# Fitting a minibinder to a roadblock/LC7 surface

Alanine and glycine give a binder little to grip, while charged side chains are costly to pull out of water. This site, on a roadblock/LC7 domain-containing protein from Micromonospora, posed both problems: a helical face rich in small residues lay beside a loop carrying arginine, aspartate and methionine. All structures and binding effects described here were computed, not measured.

Target sequence: MHVDTVMDTELRRLRRRRPEVAGTVLGGRDGMLISSDLPTTDATHLAALAAVSFGVGHQVAHTVRGGGFRESVVHTATGSVVTYPAGRHALLTLVTGADADLEALHVEARAVAERAGSAFDSQRVAVGATP

Starting binder, 94 residues: GKLDSSDLVKDLLVYGLKAPNGLTDDKYIKREKKKMKKYSKEDPEVLDEKLKRLEKVLEKLKKLEKPNKFLVEIFAKAIEFVKEVKKEVEEEQQ

This is the structural model for those sequences.
């Protein structure tokens, strides 16, 4: 979807405020790509991977009776990939460098995820589309 | 149409986890099918919309220069599961 939206603005603002964030992807919980600052190939793969990661994480939280899913973190040799719930229908995924302070990042990223996700939820209602 | 029935993961886990490694038993699969059928009764378009969205994602994944075979298989299996539930709903309404 070719949209310059509140969601696009939120992702750009996060990148500017958090230089340790090398990439952002907002995707549907069904794996559909909504918005990203990464090349289309990478963004498409990450949106689908985020949906899988969320689902596995949700089942893990349920299995251990840990309440709701909060975030998924994959540490790699060069940094981290973190996925957060974004509103009711979306997921925010961040790619970070090796030196990221994840505790500080989680606080801001959760707020960004809620704002971007709420905007996506509102856009779906305004168009009259069902999920 | 606003129910969590559009959650990709339940579809992927039910179908993918039942595949050769046997992680999910038949009782869990029956329960997830019942949930999808309930959502379909509340919103008759929910399964068709779910299929359209899953098929769009699968198409995009396949069109990438180097498609990720793991993701392609997972989404294909999720689509198969939803189609199976849709067929069962249609047969139960006859």
């Amino acid at each position: 979807m070719h949209v310059d939206t509140v969601m696009d603005t939120e992702l750009r603002r996060l990148r500017r405020r958090r230089p340790e964030v090398a990439g952002t992807v907002l995707g549907g919980r069904d794996g559909m790509l909504i918005s990203s600052d990464l090349p289309t190939t990478d963004a498409t793969h990450l949106a689908a991977l985020a949906a899988v990661s969320f689902g596995v994480g949700h089942q893990v939280a349920h299995t251990v009776r840990g309440g709701g899913f909060r975030e998924s973190v994959v540490h790699t040799a060069t940094g981290s990939v973190v996925t957060y719930p974004a509103g009711r229908h979306a997921l925010l995924t961040l790619v970070t460098g090796a030196d990221a302070d994840l505790e500080a990042l989680h606080v801001e990223a959760r707020a960004v995820a809620e704002r971007a996700g709420s905007a996506f939820d509102s856009q779906r209602v305004a168009v009259g589309a069902t999920p | 149409g606003k129910l969590d029935s559009s959650d990709l993961v339940k579809d992927l886990l039910v179908y993918g986890l039942k595949a050769p490694n046997g992680l999910t038993d038949d009782k869990y699969i029956k329960r997830e099918k019942k949930k999808m059928k309930k959502y379909s009764k509340e919103d008759p378009e929910v399964l068709d919309e779910k299929l359209k969205r899953l098929e769009k994602v699968l198409e995009k994944l396949k069109k990438l220069e180097k498609p990720n075979k793991f993701l392609v298989e997972i989404f294909a299996k999720a689509i198969e599961f939803v189609k199976e539930v849709k067929k069962e709903v249609e047969e139960e309404q006859q």

Each mutant was built from the best binder so far, called the parent sequence, and compared with it. Mutations were always in the binder.

## Helix 4 and the loop before it

The mutation p.Phe75Tyr added a hydroxyl to a helix 4 ring that rested against target Gly31 and Ala48. Predicted affinity for the target improved, and the mutant became the parent sequence. The tyrosine kept the Ala48 contact and hydrogen-bonded to the backbone of target Asp30, while binder Asp4 gained a salt bridge with target Arg88. The hydroxyl probably helped by satisfying a polar backbone group while the ring stayed packed.

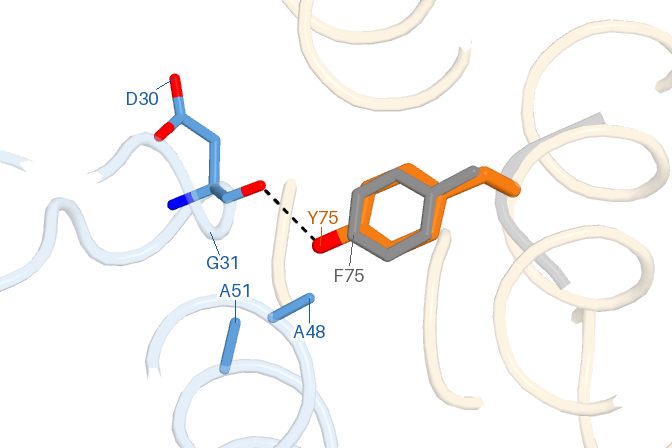
The p.Phe75Tyr site, with the old side chain in gray, the new one in orange, and target Asp30, Gly31, Ala48 and Ala51 in blue. Only one of the repeated predictions is pictured each time, with dashes for its possible hydrogen bonds; the text follows the consensus of the predictions, so the two can differ.

In the preceding loop, p.Lys66Ile replaced a lysine that only grazed target His45. Modelled affinity fell sharply relative to the parent sequence, and the mutation was dropped. The binder could no longer be placed reliably on the target, a result that so faint a contact did not explain.

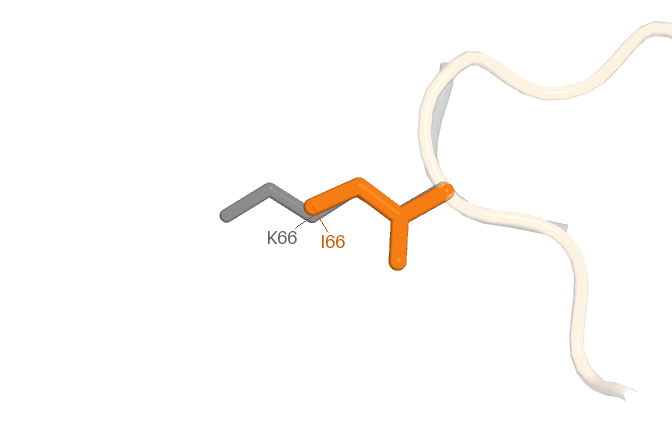
The p.Lys66Ile site, with no target residue near enough to draw.

Back in helix 4, p.Val82Ala trimmed a valine that had no lasting contact with the target. With this mutation, binding was predicted to strengthen, and it was carried forward. The alanine made no stable contact either, but binder Ser5 gained a hydrogen bond to the backbone of target Pro131, binder Glu49 gained one to target Thr130, and binder Lys10 met target Gly55. The benefit was presumably indirect, perhaps a change in how the binder's helices settled together.

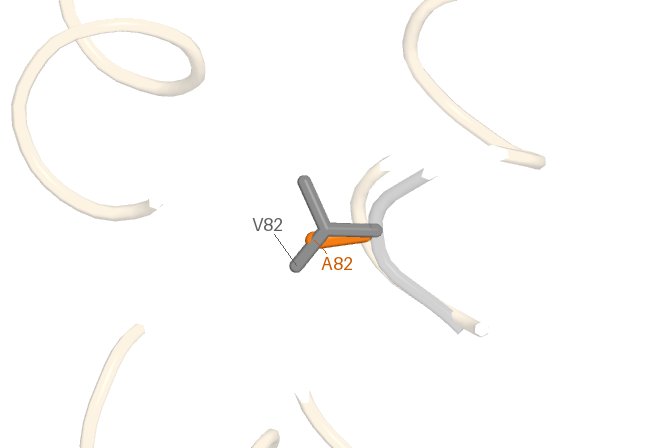
The p.Val82Ala site, with no target residue within drawing distance.

## Around the target's His45

One mutant combined p.Val9Phe, p.Leu64Gln, p.Phe70Val and p.Leu71Met. Binder Val9, in helix 1, had touched target Asp30, and the loop residue Leu64 had covered target Thr41, Thr44 and His45. In helix 4, Phe70 had brushed target Leu49, while Leu71 lay against target His45, Ala48 and Leu49. In this variant, the computed interaction was greatly weakened, so the parent sequence stayed.

Phe9 reached target Arg29 as well as Asp30, and Gln64 hydrogen-bonded to target Thr41, but Val70 lost touch with the target and Met71 gave up His45. Binder Lys18 gained a hydrogen bond to target Gln59, while the contacts that had arrived with Ala82 disappeared. Poorer helix 4 packing may have contributed, although no single mutation could be blamed.

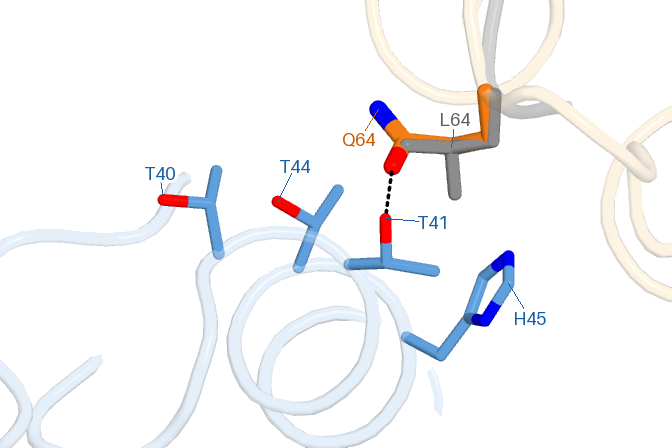
The p.Leu64Gln site beside target Thr40, Thr41, Thr44 and His45.

On its own, p.Leu64Asp put a short, charged side chain where leucine had covered target Thr41, Thr44 and His45. Predicted affinity was reduced, and leucine was retained. The aspartate hydrogen-bonded to His45 but lost the packing, and the binder's hydrogen bonds to target Thr130 and Pro131 also went. The new bond probably could not repay the lost surface contact and the cost of partly burying a charge.

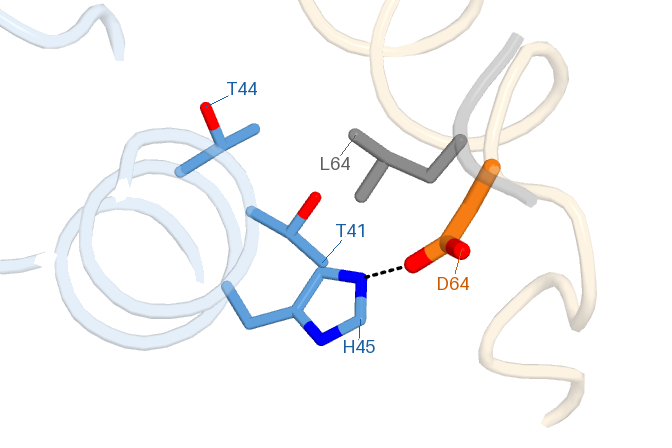
The p.Leu64Asp site with target Thr41, Thr44 and His45.

Nearby in helix 3, p.Leu61Phe enlarged a side chain seated on target Ala48. Against the parent sequence, modelled affinity decreased steeply, and the mutant was set aside. The ring touched more of the target, adding Thr44 and His45, and binder Tyr28 gained a hydrogen bond to target Gln59. However, binder Leu13 left target Ala51, and the bonds to target Pro131 were lost. The extra bulk may have levered other parts of the binder out of place.

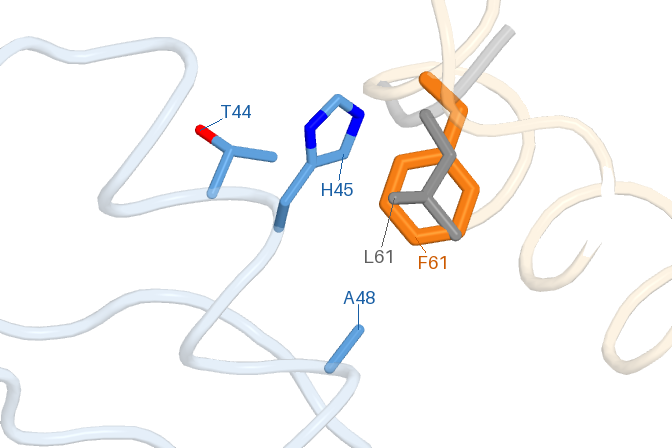
The p.Leu61Phe site with target Thr44, His45 and Ala48.

## Helices 1 and 3 and the target's tail

In helix 1, p.Ser5Pro removed a serine that hydrogen-bonded to the backbone of target Pro131. Binding was expected to persist about unchanged, and the parent sequence was kept. Proline made no lasting contact, suggesting that this bond to the end of the target chain was worth little.

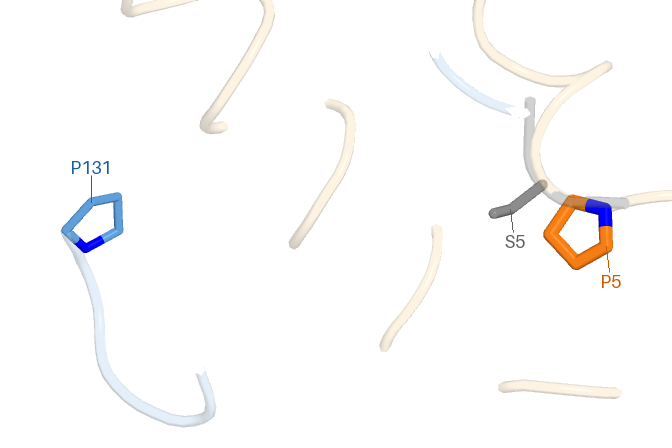
The p.Ser5Pro site with target Pro131.

In helix 3, p.Glu49Gln neutralized a glutamate that lay against target Thr130 and hydrogen-bonded to it. The predicted interaction was severely weakened, and the mutation was discarded. No trustworthy bound arrangement emerged. Losing the charge may have mattered in this setting, but glutamine can also form hydrogen bonds, so the Thr130 contact alone did not explain the result.

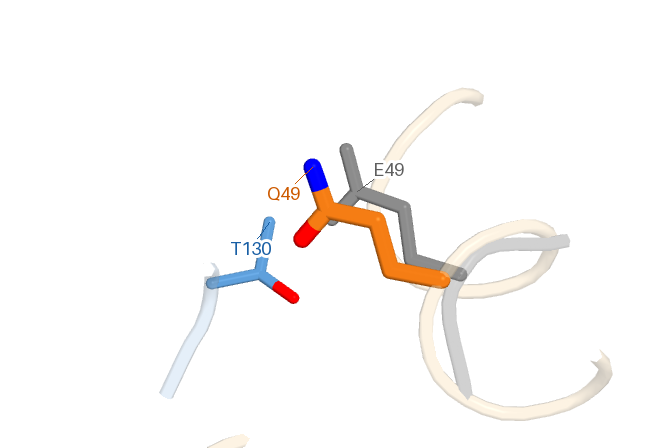
The p.Glu49Gln variant overlaid on the pose of the parent sequence, with target Thr130.

The helix 1 mutation p.Lys10Gln replaced a lysine lying across target Phe54, Gly55 and His58. Computed affinity was essentially unchanged, so lysine stayed. Glutamine still met Phe54 and Gly55, although the His58 contact and the binder's bonds to target Pro131 disappeared. A positive charge seemed unnecessary here.

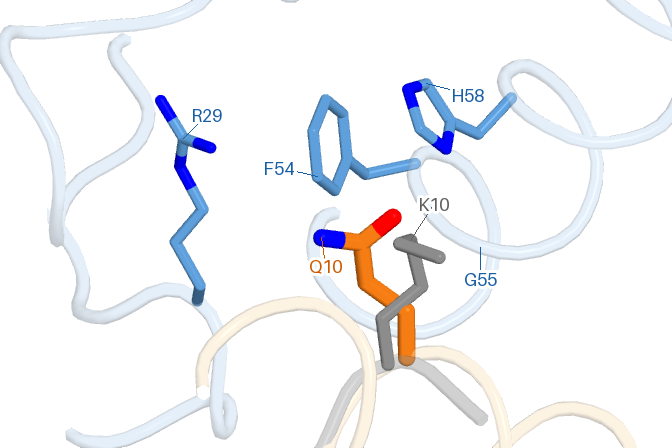
The p.Lys10Gln site with target Arg29, Phe54, Gly55 and His58.

With p.Lys56His, a ring replaced a helix 3 lysine that leaned on target Met32. Predicted affinity was maintained at about the level of the parent sequence, which remained in place. Histidine also touched Met32, so either side chain could apparently cover the methionine. Binder Lys60 lost its own contact with Met32, and some hydrogen bonds to the target's tail went, at no evident cost.

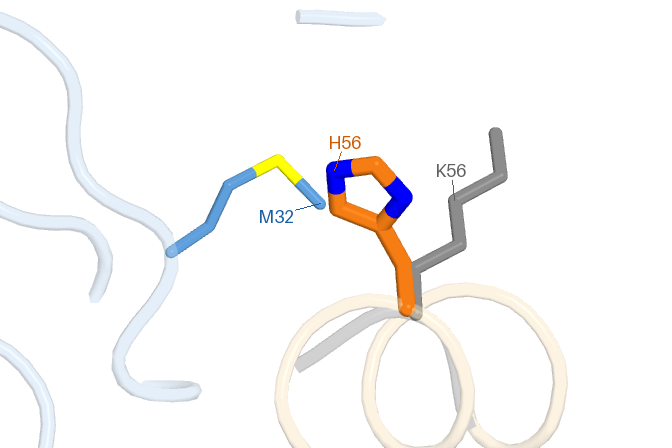
The p.Lys56His site with target Met32.

## Across the Asp30 loop and the helical face

The mutations p.Asp4Ser, p.Leu17Tyr, p.Lys50Arg and p.Tyr75His came together. Binder Asp4 had skimmed target Arg88 and His89, and binder Leu17 had skimmed target Val52 and Val56. Binder Lys50 had bonded to the backbone of target Pro131 while sitting near the like charge of target Arg124, and binder Tyr75 had linked target Asp30 and Ala48. Binding was predicted to weaken drastically, and none of the mutations was kept. The complex was too uncertain for its contacts to be read. Histidine may have been too short to replace the tyrosine's hydrogen bond, but its effect could not be separated from the others.

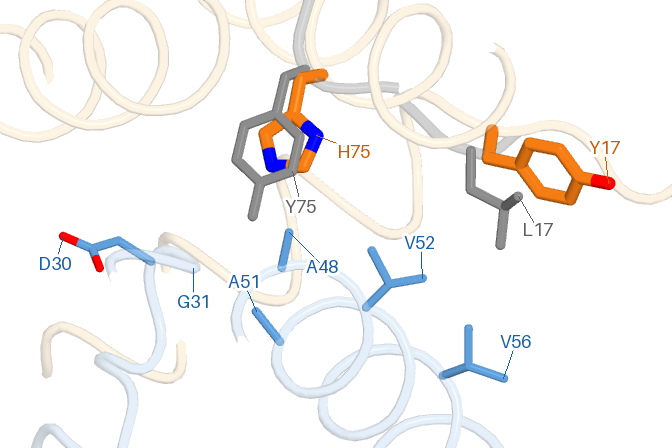
The p.Tyr75His and p.Leu17Tyr sites with target Asp30, Gly31, Ala48, Ala51, Val52 and Val56.

Another mutant joined p.Lys10Asn, p.Glu49Tyr, p.Lys50Tyr and p.Leu64Gln. In the parent sequence, Lys10 lay across target Phe54, Gly55 and His58, and Glu49 bonded to target Thr130. Binder Lys50 bonded to target Pro131 near target Arg124, and binder Leu64 covered target Thr41, Thr44 and His45. In this variant, the modelled interaction was strengthened, and all four mutations entered the parent sequence.

Asn10 hydrogen-bonded to the side chain and backbone of target Arg29, which also gained salt bridges from binder Asp4 and Asp7. Tyr49 lay against target Arg124 and hydrogen-bonded to it, while Tyr50 rested on target Asp30. Gln64 preserved leucine's packing, as aspartate had not, and added a hydrogen bond to target Thr41. Relief of charge repulsion near Arg124 plausibly helped, but the credit belonged to the set. Indeed, Gln64 had already appeared in a mutant predicted to bind far more weakly.

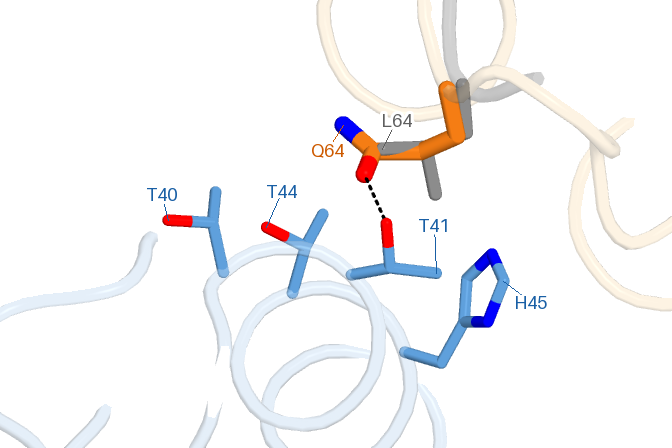
The p.Leu64Gln site in this combination, with target Thr40, Thr41, Thr44 and His45.

The loop mutation p.Asn68Leu made a neighbor of target His45 hydrophobic. Predicted affinity was about the same, and asparagine was retained. Leucine touched His45 too, suggesting that polarity mattered little here. The salt bridges and side-chain hydrogen bond to target Arg29 vanished without an apparent penalty.

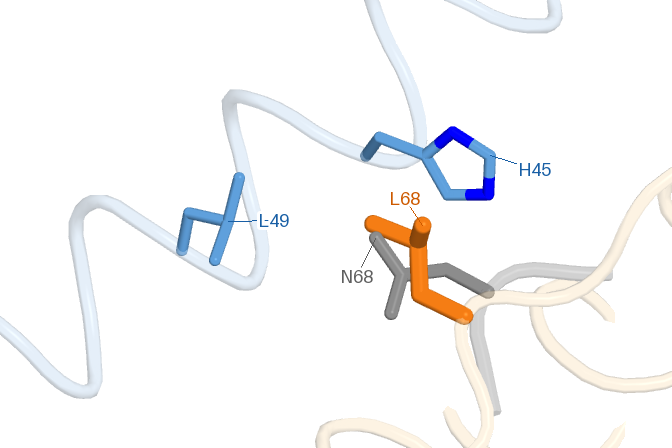
The p.Asn68Leu site with target His45 and Leu49.

The next combination was p.Ser6Asp, p.Val14Met, p.Val57Asn and p.Leu71Lys. Binder Ser6 had touched target Arg29, and binder Val14 had sat against target Gly55, Val56 and Gln59. Binder Val57 had covered target Gly31 and Met32, and binder Leu71 had met target His45, Ala48 and Leu49. Computed affinity dropped far below that of the parent sequence, and the set was rejected. No dependable binding geometry was found. Putting polar or charged groups into the hydrophobic contacts at positions 57 and 71 was a plausible cause, though neither mutation was tested alone.

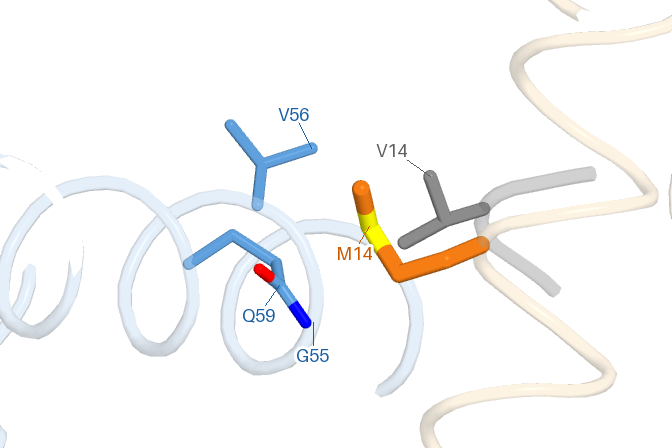
The p.Val14Met site with target Gly55, Val56 and Gln59.

A further mutant carried p.Asp7Ala, p.Leu13Ile, p.Lys18Leu and p.Val57Ala. In helix 1, Asp7 had formed a salt bridge with target Arg29, Leu13 had touched target Asp30 and Ala51, and Lys18 had grazed target Gln59. In helix 3, Val57 had covered target Gly31 and Met32. With these mutations, binding was expected to weaken greatly, so the parent sequence stood.

Ile13 added target Val52, but Ala7 and Leu18 made no stable contact, and Ala57 no longer reached Gly31. Binder Asp4 and Asn10 lost bonds to Arg29, and binder Val14 left target Val56. Because similar losses at Arg29 had been tolerated with Leu68, thinner packing may have mattered more, though the cause was not isolated.

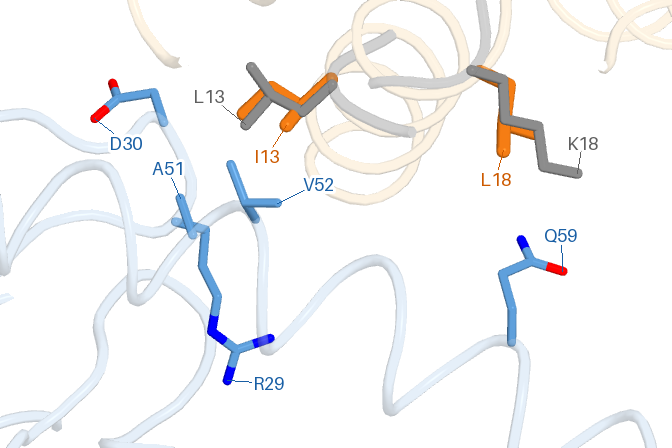
The p.Leu13Ile and p.Lys18Leu sites with target Arg29, Asp30, Ala51, Val52 and Gln59.

## Helix 3 and its adjoining loop

The mutation p.Glu65Lys reversed the charge of a loop residue with no persistent target contact. The modelled interaction was preserved, and glutamate stayed. Lysine found no partner either, probably because this position faced solvent.

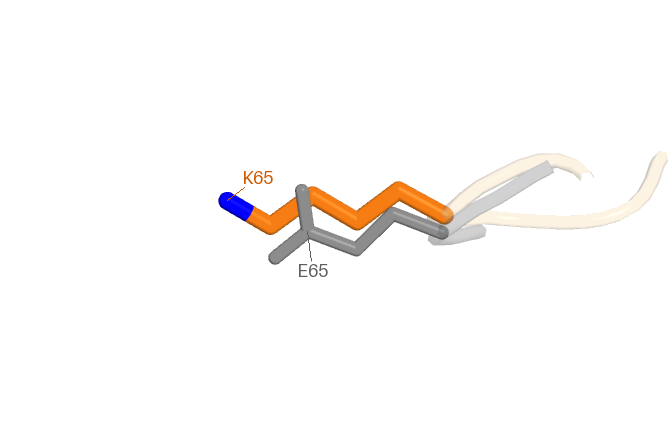
The p.Glu65Lys site, with no target residue close enough to show.

In helix 3, p.Lys60Ala shortened a lysine that lightly touched target Thr44. Predicted affinity was roughly unchanged, and the mutation was not adopted. Alanine still brushed Thr44. Binder Asp43 and Tyr49 picked up target Thr130 and Ala129, respectively, while polar bonds to target Arg29 were again lost. The long side chain apparently contributed little.

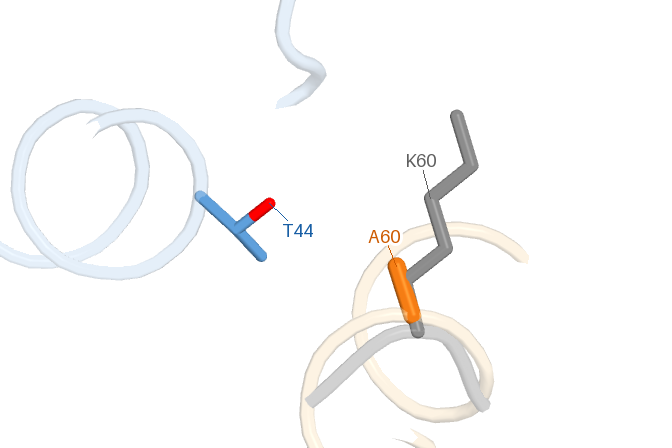
The p.Lys60Ala site with target Thr44.

## The whole interface

The best design carried p.Lys10Asn, p.Glu49Tyr, p.Lys50Tyr, p.Leu64Gln, p.Phe75Tyr and p.Val82Ala. It was predicted to bind far better than the starting binder, and its interface was modelled with confidence.

Final sequence: GKLDSSDLVNDLLVYGLKAPNGLTDDKYIKREKKKMKKYSKEDPEVLDYYLKRLEKVLEKLKKQEKPNKFLVEIYAKAIEFAKEVKKEVEEEQQ

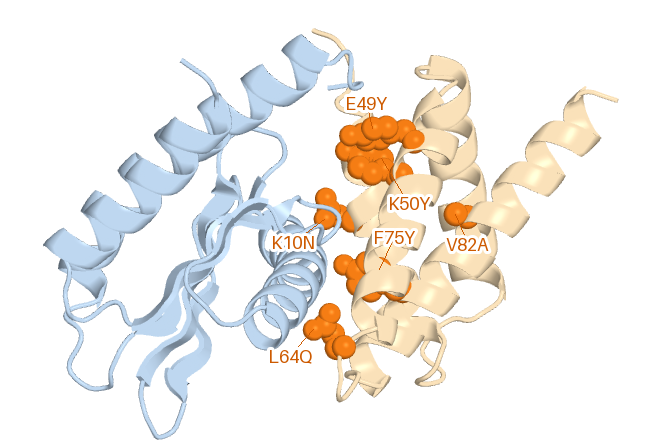
The whole final complex, with the target in pale blue, the binder in pale orange, and side chains that differ from the start as orange spheres.

The predictions favored a binder with moderately sized hydrophobic side chains over the target's small residues: Leu13 on target Ala51, Val14 on target Gly55, Val57 on target Gly31 and Met32, and Leu61 and Leu71 around target Ala48. Of these positions, only 61 was tested alone, and it preferred leucine to phenylalanine. Away from the contact surface, binder position 82 did better with alanine than valine.

Around that center, the predictions favored side chains that could both pack and form polar bonds. The clearest case was binder Tyr75, reaching the backbone of target Asp30, whose charge was paired with binder Arg53. Binder Asn10, Tyr49, Tyr50 and Gln64 were favored as a group, facing target Arg29, Arg124, Asp30 and Thr41, respectively. Salt bridges to target Arg29 and bonds to target Pro131 appeared dispensable.

The models argued against aspartate at binder position 64, glutamine at 49 and isoleucine at 66. They also disfavored extra bulk at 61 and, on the weaker evidence of combined mutations, shrinking the central hydrophobic side chains or making them polar.